# Editing a Nanobody Against the DUF7241 Domain-Containing Protein

The target is the DUF7241 domain-containing protein, and the binder is a nanobody. Residues are numbered sequentially along each chain shown.

Target sequence: MSDADTARRNGWTVGTRLASDEGRGETIIEITAIGEEHVLAKTISHAGRPAPYGESLWTFVCRDWREVPR

Starting binder sequence: QVQLVESGGGSVQAGGSLRLSCAASGTTSSIRAVGWFRQAPGKEREGVAALIISYGRTYYADSVKGRFTVSLDNAKNTVYLQMNSLKPEDTALYYCAARTRKYSSNIGPEGFDYWGQGTQVTVSA

Here is the predicted structure of the unmutated complex.
């Protein structure tokens, strides 16, 4: 199951914000594109601090992600 | 403490093939993901291919999918990028990268903490 399939199964769309604890604090990302197989996202924050990294590929296989409000 | 050294770059005609190698040394058992990135003059570094080792999961940029293959030889601690059907737009400095952090799901450049020096690939029309 691809990362894009995971997003579709969960009802996540462009603009959805997702959170996970990637160690050392919570990471929040925002989906910017959902392709056939891949998901692009940008980092919103890490451990409560802004982390405005640019758009990149993200994987959902390493840990659970949950939807959070904007 | 991981060191990465790329090799196998060079000049090739369009339609040709090259295989890049990335030899890893140091605490290589801590490597959790490997990737290939490239940077052409005047452009940002972009992801080409990645392998999440524990999940056996591969990723490819759309522009190289079906033409490039990433692989790992654990016995030799060496990552390969097989590049087929090369095009002039593949011309770039190619970097090998490794991630030892367990806690990153970002497979862009920010998700990798060790980098090689780069090897040049030049594809002529």
């Amino acid at each position: 199951m691809s990362d894009a399939d995971t997003a579709r199964r969960n009802g996540w769309t462009v603009g959805t914000r997702l959170a996970s604890d990637e160690g050392r604090g919570e990471t929040i990302i925002e989906i910017t594109a959902i392709g056939e197989e891949h998901v692009l996202a940008k980092t919103i924050s890490h451990a409560g601090r802004p982390a405005p990294y640019g758009e990149s590929l993200w994987t959902f296989v390493c840990r659970d992600w949950r939807e959070v409000p904007r | 403490q991981v060191q990465l050294v790329e090799s196998g770059g060079g000049s090739v005609q369009a339609g040709g093939s090259l295989r890049l190698s990335c030899a890893a040394s140091g605490t290589t058992s801590s490597i959790r993901a490997v990737g290939w990135f490239r940077q052409a003059p005047g452009k940002e570094r972009e992801g080409v291919a990645a392998l999440i080792i524990s999940y056996g999961r591969t990723y490819y940029a759309d522009s190289v999918k079906g033409r490039f293959t990433v692989s790992l030889d654990n016995a030799k601690n060496t990552v390969y990028l097989q590049m087929n059907s090369l095009k002039p737009e593949d011309t770039a400095l190619y970097y090998c990268a490794a991630r030892t952090r367990k806690y990153s799901s970002n497979i862009g450049p920010e998700g990798f903490d060790y980098w090689g020096q780069g090897t040049q690939v030049t594809v002529s029309a």

The structures here are computed models, and each outcome is a predicted change in binding, not a laboratory measurement.

## G108L

The edit replaces G108, in the binder's CDR3, with leucine. The mutant comes out far behind the baseline in the prediction, so the starting design stays in place. G108 makes only light contact with the target's S56 and L57. With leucine there, the model no longer settles on one clear placement for the binder, so no new contacts can be read. A likely reason is size: glycine has no side chain, and leucine brings a bulky one to a spot already close to the target.

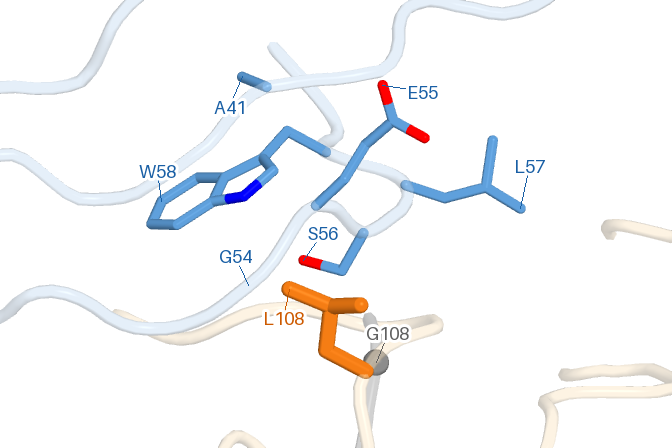
G108L laid onto the earlier design's pose, with the old side chain in gray, the new one in orange and target residues including S56, L57 and W58 in blue. In every panel, a dashed line is a polar contact in that particular model; a bond that most other predictions lack is treated as absent in the text.

## R57I

This edit turns R57, in CDR2, into isoleucine. The mutant is less likely to bind than the baseline, by the model, and is not carried forward. In the baseline, R57 forms a salt bridge with the target's D3. I57 gives that up and rests against V61 instead. The inference is one of charge: isoleucine is nonpolar and cannot pair with an acidic residue, and the new contact with V61 does not seem to make up the difference.

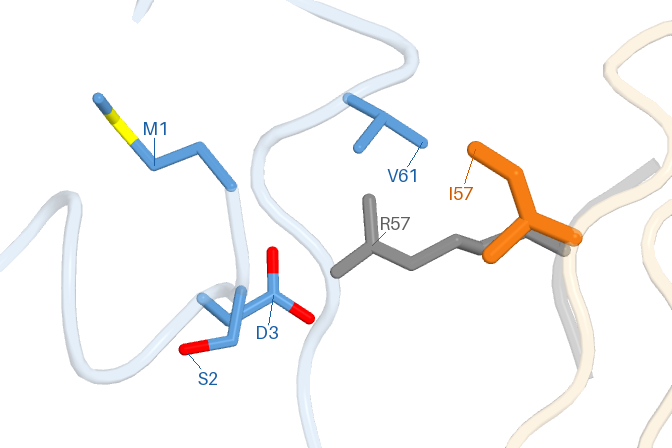
R57I beside the target's M1, S2, D3 and V61.

## N106V

Here N106, in CDR3, becomes valine. The edit is expected to reduce affinity sharply, and the baseline is unchanged. N106 hydrogen-bonds to the target's S56 and lies against W58. The model finds no reliable placement for the valine mutant. Valine is close to asparagine in size, but its side chain cannot hydrogen-bond, so the loss of polarity facing S56 probably matters.

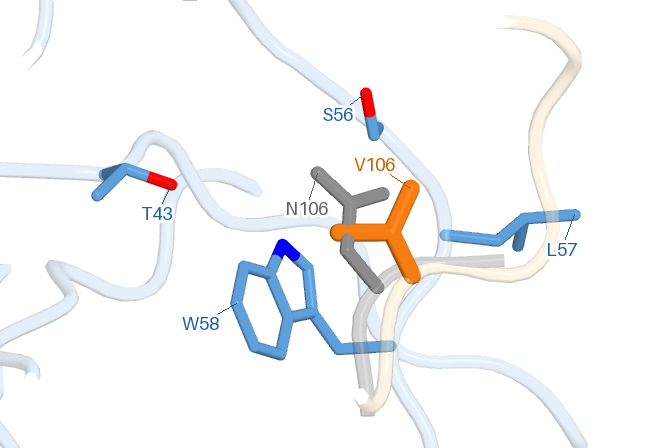
N106V near the target's T43, S56, L57 and W58.

## Y103N + S105L

Two CDR3 residues change together: Y103 to asparagine and S105 to leucine. The mutant falls far behind the baseline in the prediction and is set aside. Y103 rests against the target's E22. S105 does more: its backbone hydrogen-bonds to E22 and to the backbone of T59, its side chain also bonds to E22, and it touches W58 and T59. None of this can be traced in the mutant, whose modelled position is uncertain. Leucine lacks the hydroxyl that serine offers E22, which may contribute, but the pair does not show which edit does the harm.

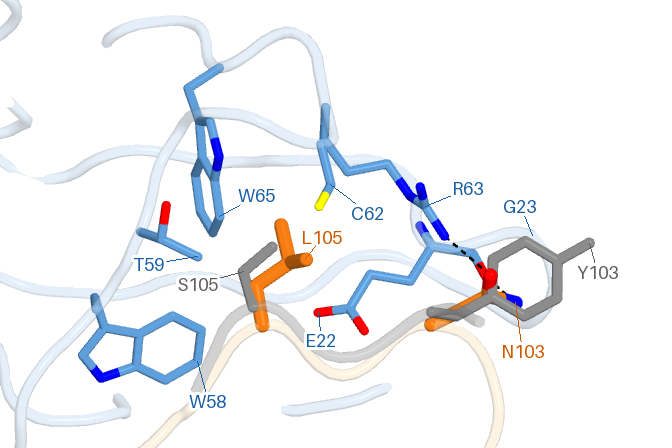
Y103N and S105L with target residues including E22, W58, T59 and R63.

## S105F

This edit changes S105 alone, to phenylalanine. Again the mutant is far less likely to bind than the baseline, by the model, and the baseline stands. Because nothing else changes, the predicted loss belongs to this position. Serine's links to E22 and T59 are no longer seen in any dependable pose. Phenylalanine is much larger than serine and has no hydroxyl, and either difference could disturb so closely engaged a site.

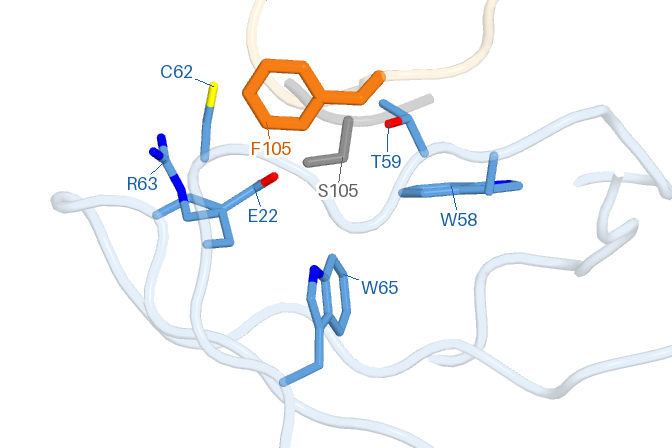
S105F and the target's E22, W58, T59, C62, R63 and W65.

## N106F + G108Q + E110Q

Three CDR3 edits arrive at once: N106 to phenylalanine, G108 to glutamine and E110 to glutamine. The combination is expected to weaken binding greatly, so the baseline does not move. Before the change, N106 bonds to S56 and meets W58, G108 lightly touches S56 and L57, and E110 lies against Y53. Afterward the model offers no trustworthy arrangement. Phenylalanine cannot replace asparagine's hydrogen bond to S56, a plausible part of the problem, though the three effects cannot be separated.

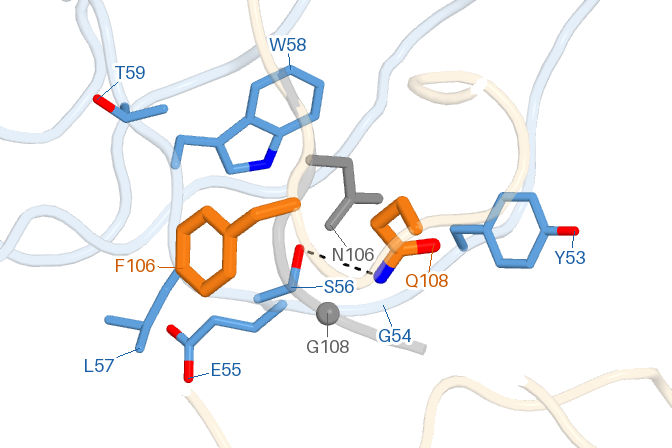
N106F and G108Q near target residues including Y53, S56, L57 and W58.

## R57E + K102Y + Y103F

This mutant places glutamate at 57, tyrosine at 102 and phenylalanine at 103. It comes out far behind in the prediction, and the baseline is kept. R57 pairs with the target's D3, the backbone of K102 hydrogen-bonds to R63, and Y103 rests against E22. The model cannot place the mutant with confidence. One likely contributor is R57E, which sets a negative charge where a positive one had faced the acidic D3. The shares of the other two edits remain unknown.

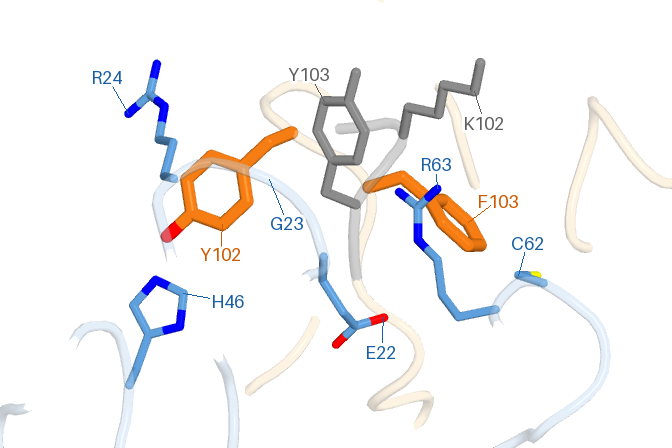
K102Y and Y103F with the target's E22, G23, R24, H46, C62 and R63.

## Y55F

The edit removes the hydroxyl from Y55, in CDR2, by making it phenylalanine. The model expects affinity to stay about the same, and the baseline remains as it was. The tyrosine side chain hydrogen-bonds to the backbone of the target's V61 and also lies against V61 and C62. F55 loses the bond but keeps both packing contacts. This suggests that the aromatic ring supplies most of what this position contributes.

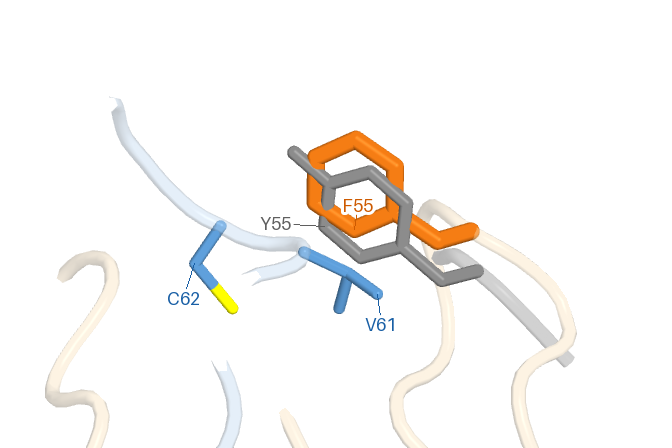
Y55F against the target's V61 and C62.

## I52T + S105K + N106P

Three residues change: I52 in CDR2 to threonine, and S105 and N106 in CDR3 to lysine and proline. The mutant is much less likely to bind than the baseline, by the model, and is dropped. I52 only grazes C62, whereas S105 engages E22, W58 and T59, and N106 engages S56 and W58. No well-defined pose emerges for the mutant. Proline's side chain cannot hydrogen-bond to S56 as asparagine's does, which may be one cause among several.

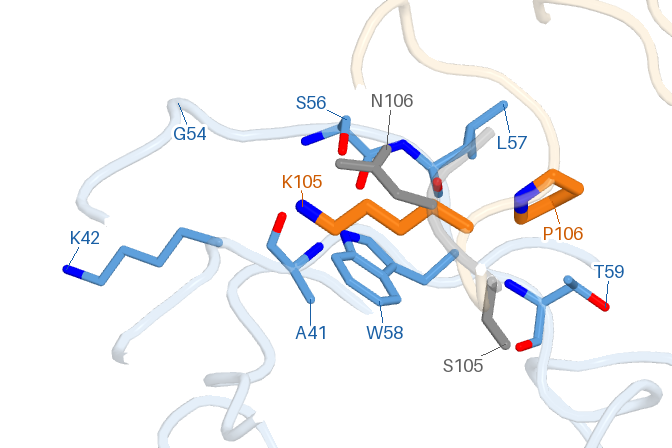
S105K and N106P laid onto the earlier design's pose, with target residues including S56, L57, W58 and T59.

## K102R + S105A + E110D

These three CDR3 edits are modest in chemistry: lysine to arginine, serine to alanine and glutamate to aspartate. Even so, the mutant comes out far behind the baseline in the prediction, and the baseline holds. K102 and E110 keep their charges, while A105 loses the hydroxyl that had bonded to E22. That loss is a reasonable suspect. Still, the modelled placement is unclear, and no single edit can be blamed.

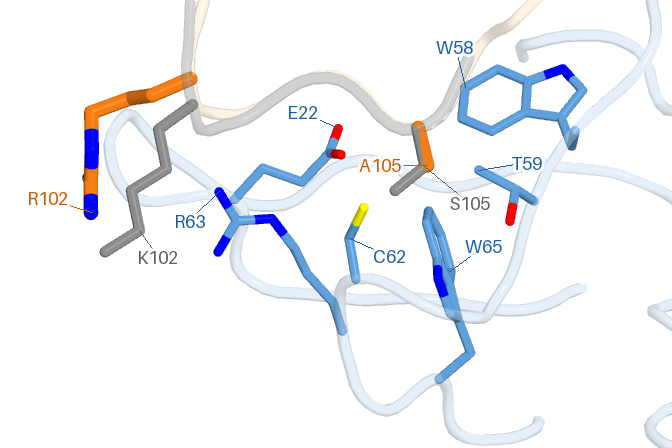
K102R and S105A beside the target's E22, W58, T59, C62, R63 and W65.

## I107L

The edit exchanges I107, in CDR3, for leucine. The mutant comes out ahead in the prediction and becomes the new baseline. I107 shares a backbone-to-backbone hydrogen bond with the target's L57 and packs against that residue. L107 keeps both contacts and reaches T59 as well, although Y59 of the binder loses its contact with the target's H38. Leucine is as large and as nonpolar as isoleucine but differently branched, so the gain probably comes from a better fit of shape.

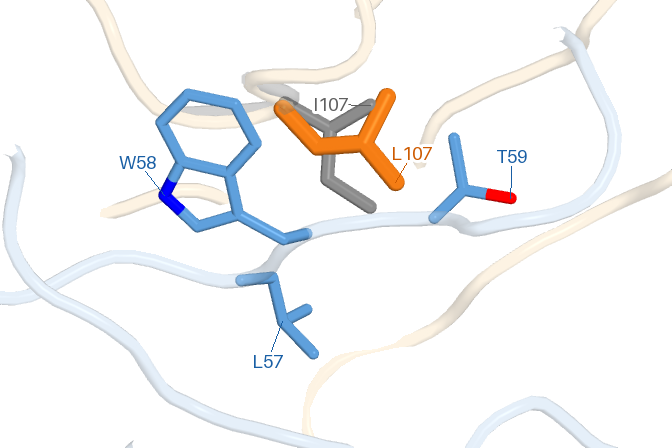
I107L with the target's L57, W58 and T59.

## R32N + R101N + N106H

Working from the L107 baseline, this mutant puts asparagine at 32 in CDR1 and at 101 in CDR3, and histidine at 106. It is expected to reduce affinity sharply and is not kept. The contacts do not explain why. Neither 32 nor 101 has a steady target contact before or after the change, and H106 retains the bond to S56 and the packing on W58 while adding contact with Y53. The cause stays open, and no one edit can be held responsible.

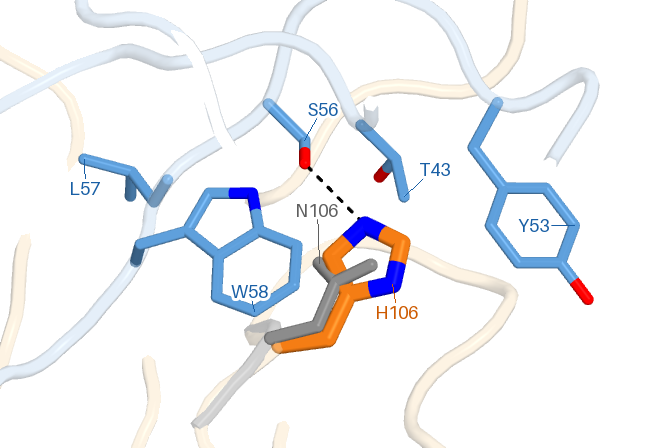
N106H near the target's T43, Y53, S56, L57 and W58.

## S54A + R101N + S104Q

The edits are alanine at 54 in CDR2, with asparagine at 101 and glutamine at 104 in CDR3. This mutant is more likely to bind than the baseline, by the model, and all three edits are carried forward. N101 now hydrogen-bonds to the target's R24, which R101 did not contact steadily. A neutral, polar asparagine plausibly suits R24 better than another positive charge. Elsewhere, A54 still makes no steady contact, Q104 keeps a light touch on C62 but not on E22, and Y55 loses its packing on C62. The three edits were not tested apart.

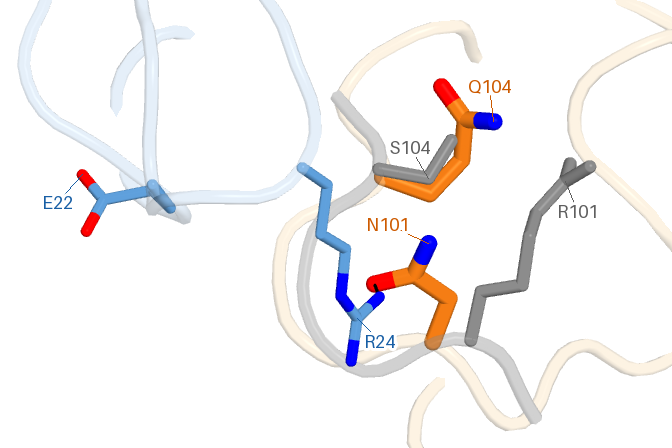
R101N and S104Q beside the target's E22 and R24.

## Y59S + R99L + S105L

This mutant changes Y59 in CDR2 to serine, and R99 and S105 in CDR3 to leucine. It falls far behind the updated baseline in the prediction, and all three edits are discarded. Y59 hydrogen-bonds to D3 and T59 of the target and packs on H38 and T59. R99 just reaches C62, and S105 binds the backbone of T59 and touches W58, T59 and W65. The mutant has no dependable pose. Serine is too small to replace the packing of tyrosine's ring, a probable but not isolated source of loss.

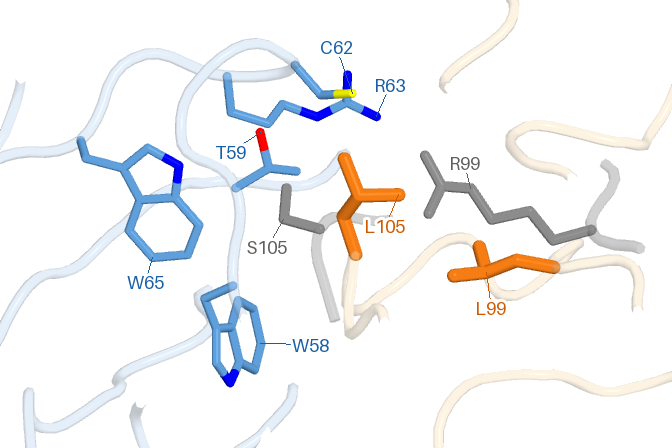
R99L and S105L with the target's W58, T59, C62, R63 and W65.

## R99G + N106H

Both edits lie in CDR3: R99 becomes glycine and N106 becomes histidine. The pair is expected to enhance affinity, and it forms the new baseline. G99 gives up a slight contact with C62. H106 keeps asparagine's bond to S56 and its packing on W58, and its backbone gains a hydrogen bond to E22. Around it, T100 bonds to R24, N101 packs on E22 and Y55 regains C62, while Y55 loses its bond to V61 and R57 its salt bridge with D3. Histidine is both polar and aromatic, which plausibly suits S56 and W58, though R99G may share the credit.

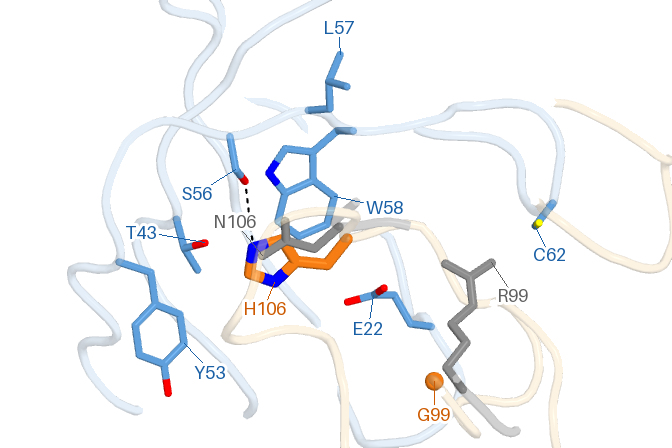
R99G and N106H near target residues including E22, S56, W58 and C62.

## Y59R + N101Y + E110M

Three positions change: Y59 to arginine, N101 to tyrosine and E110 to methionine. The mutant is far less likely to bind than the baseline, by the model, which therefore stays. Y59 had bonded to D3 and T59 and packed on L57 and T59, N101 had engaged E22 and R24, and E110 had rested on Y53. The new arrangement cannot be modelled reliably. Arginine has no aromatic ring to match tyrosine's packing, which may be part of the answer, but the edits are not separated.

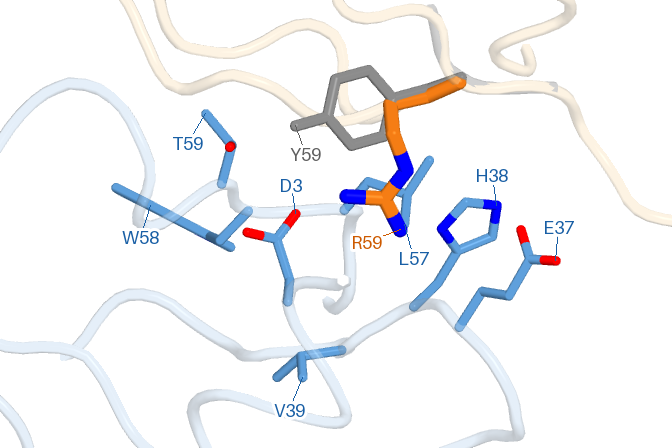
Y59R laid onto the earlier design's pose, with target residues including D3, H38, L57 and T59.

## H106R + G108A + E110L

The edits are arginine at 106, alanine at 108 and leucine at 110, all in CDR3. The mutant comes out far behind in the prediction, and the baseline is retained. H106 had bonded to S56 and, through its backbone, to E22, while packing on W58. G108 had lightly touched S56 and L57, and E110 had met Y53. No clear pose replaces these contacts. Arginine is longer than histidine and carries a full charge, so it may fit this site poorly, but the other two edits could matter as much.

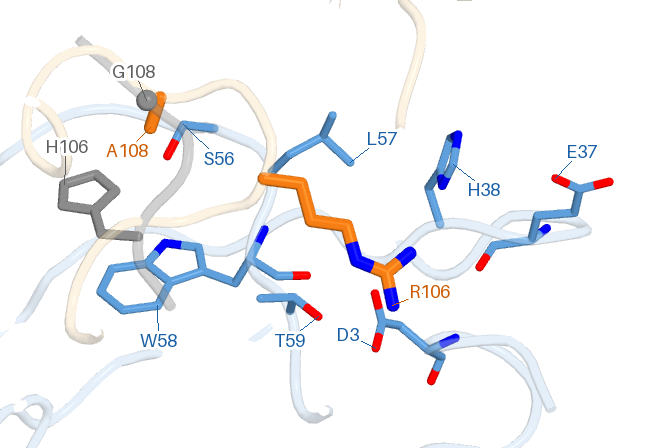
H106R and G108A laid onto the earlier design's pose, with target residues including S56, L57, W58 and T59.

## The Final Design

The best design carries S54A, R99G, R101N, S104Q, N106H and I107L, and it is predicted to bind far better than the start.

Final binder sequence: QVQLVESGGGSVQAGGSLRLSCAASGTTSSIRAVGWFRQAPGKEREGVAALIIAYGRTYYADSVKGRFTVSLDNAKNTVYLQMNSLKPEDTALYYCAAGTNKYQSHLGPEGFDYWGQGTQVTVSA

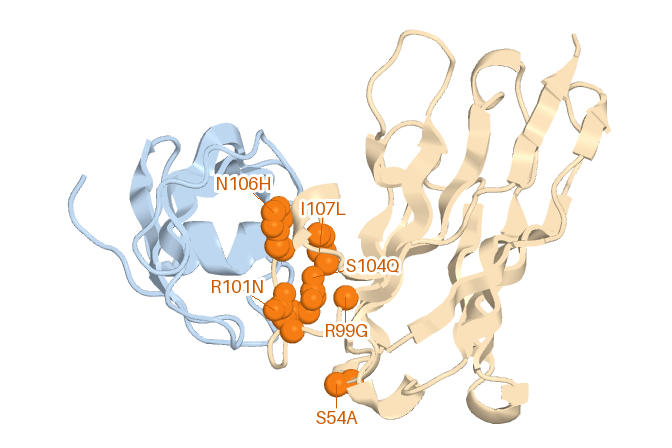
The whole final complex, with the target in pale blue, the binder in pale orange and the side chains that differ from the start as orange spheres.

## What This Target Wants from a Binder

The predictions favor a CDR3 that runs closely along the target's E22 and its S56 to T59 stretch, supported by CDR2.

At 105, they favor keeping serine. Phenylalanine alone is heavily penalized, and leucine, lysine and alanine fail in combinations. At 106, they favor a polar side chain that can bond to S56 and sit against W58. Valine alone fails badly. Histidine appears in the best design but also in one poor combination, so its benefit may depend on its neighbors. At 107, leucine is the clearest single improvement, filling a nonpolar site at L57 and T59. At 108, glycine is the safe choice: leucine alone is strongly disfavored, and glutamine and alanine appear only in failing groups.

Near R24, a neutral, polar asparagine at 101 looks useful, though it too was tested only in company. In CDR2, position 55 needs an aromatic ring more than a hydroxyl, and Y59 is best left as tyrosine, with its mixture of bonding and packing. Arginine at 57 helps the starting design through D3, yet the final model no longer shows that salt bridge, so its value there is uncertain. K65, never edited, pairs with the target's E37 and is sensibly kept.

What to avoid, by these predictions, is bulk at 105 or 108 and a nonpolar side chain at 106. Changes at 102, 103 and 110 also deserve caution: every mutant containing one does poorly, but always alongside other edits.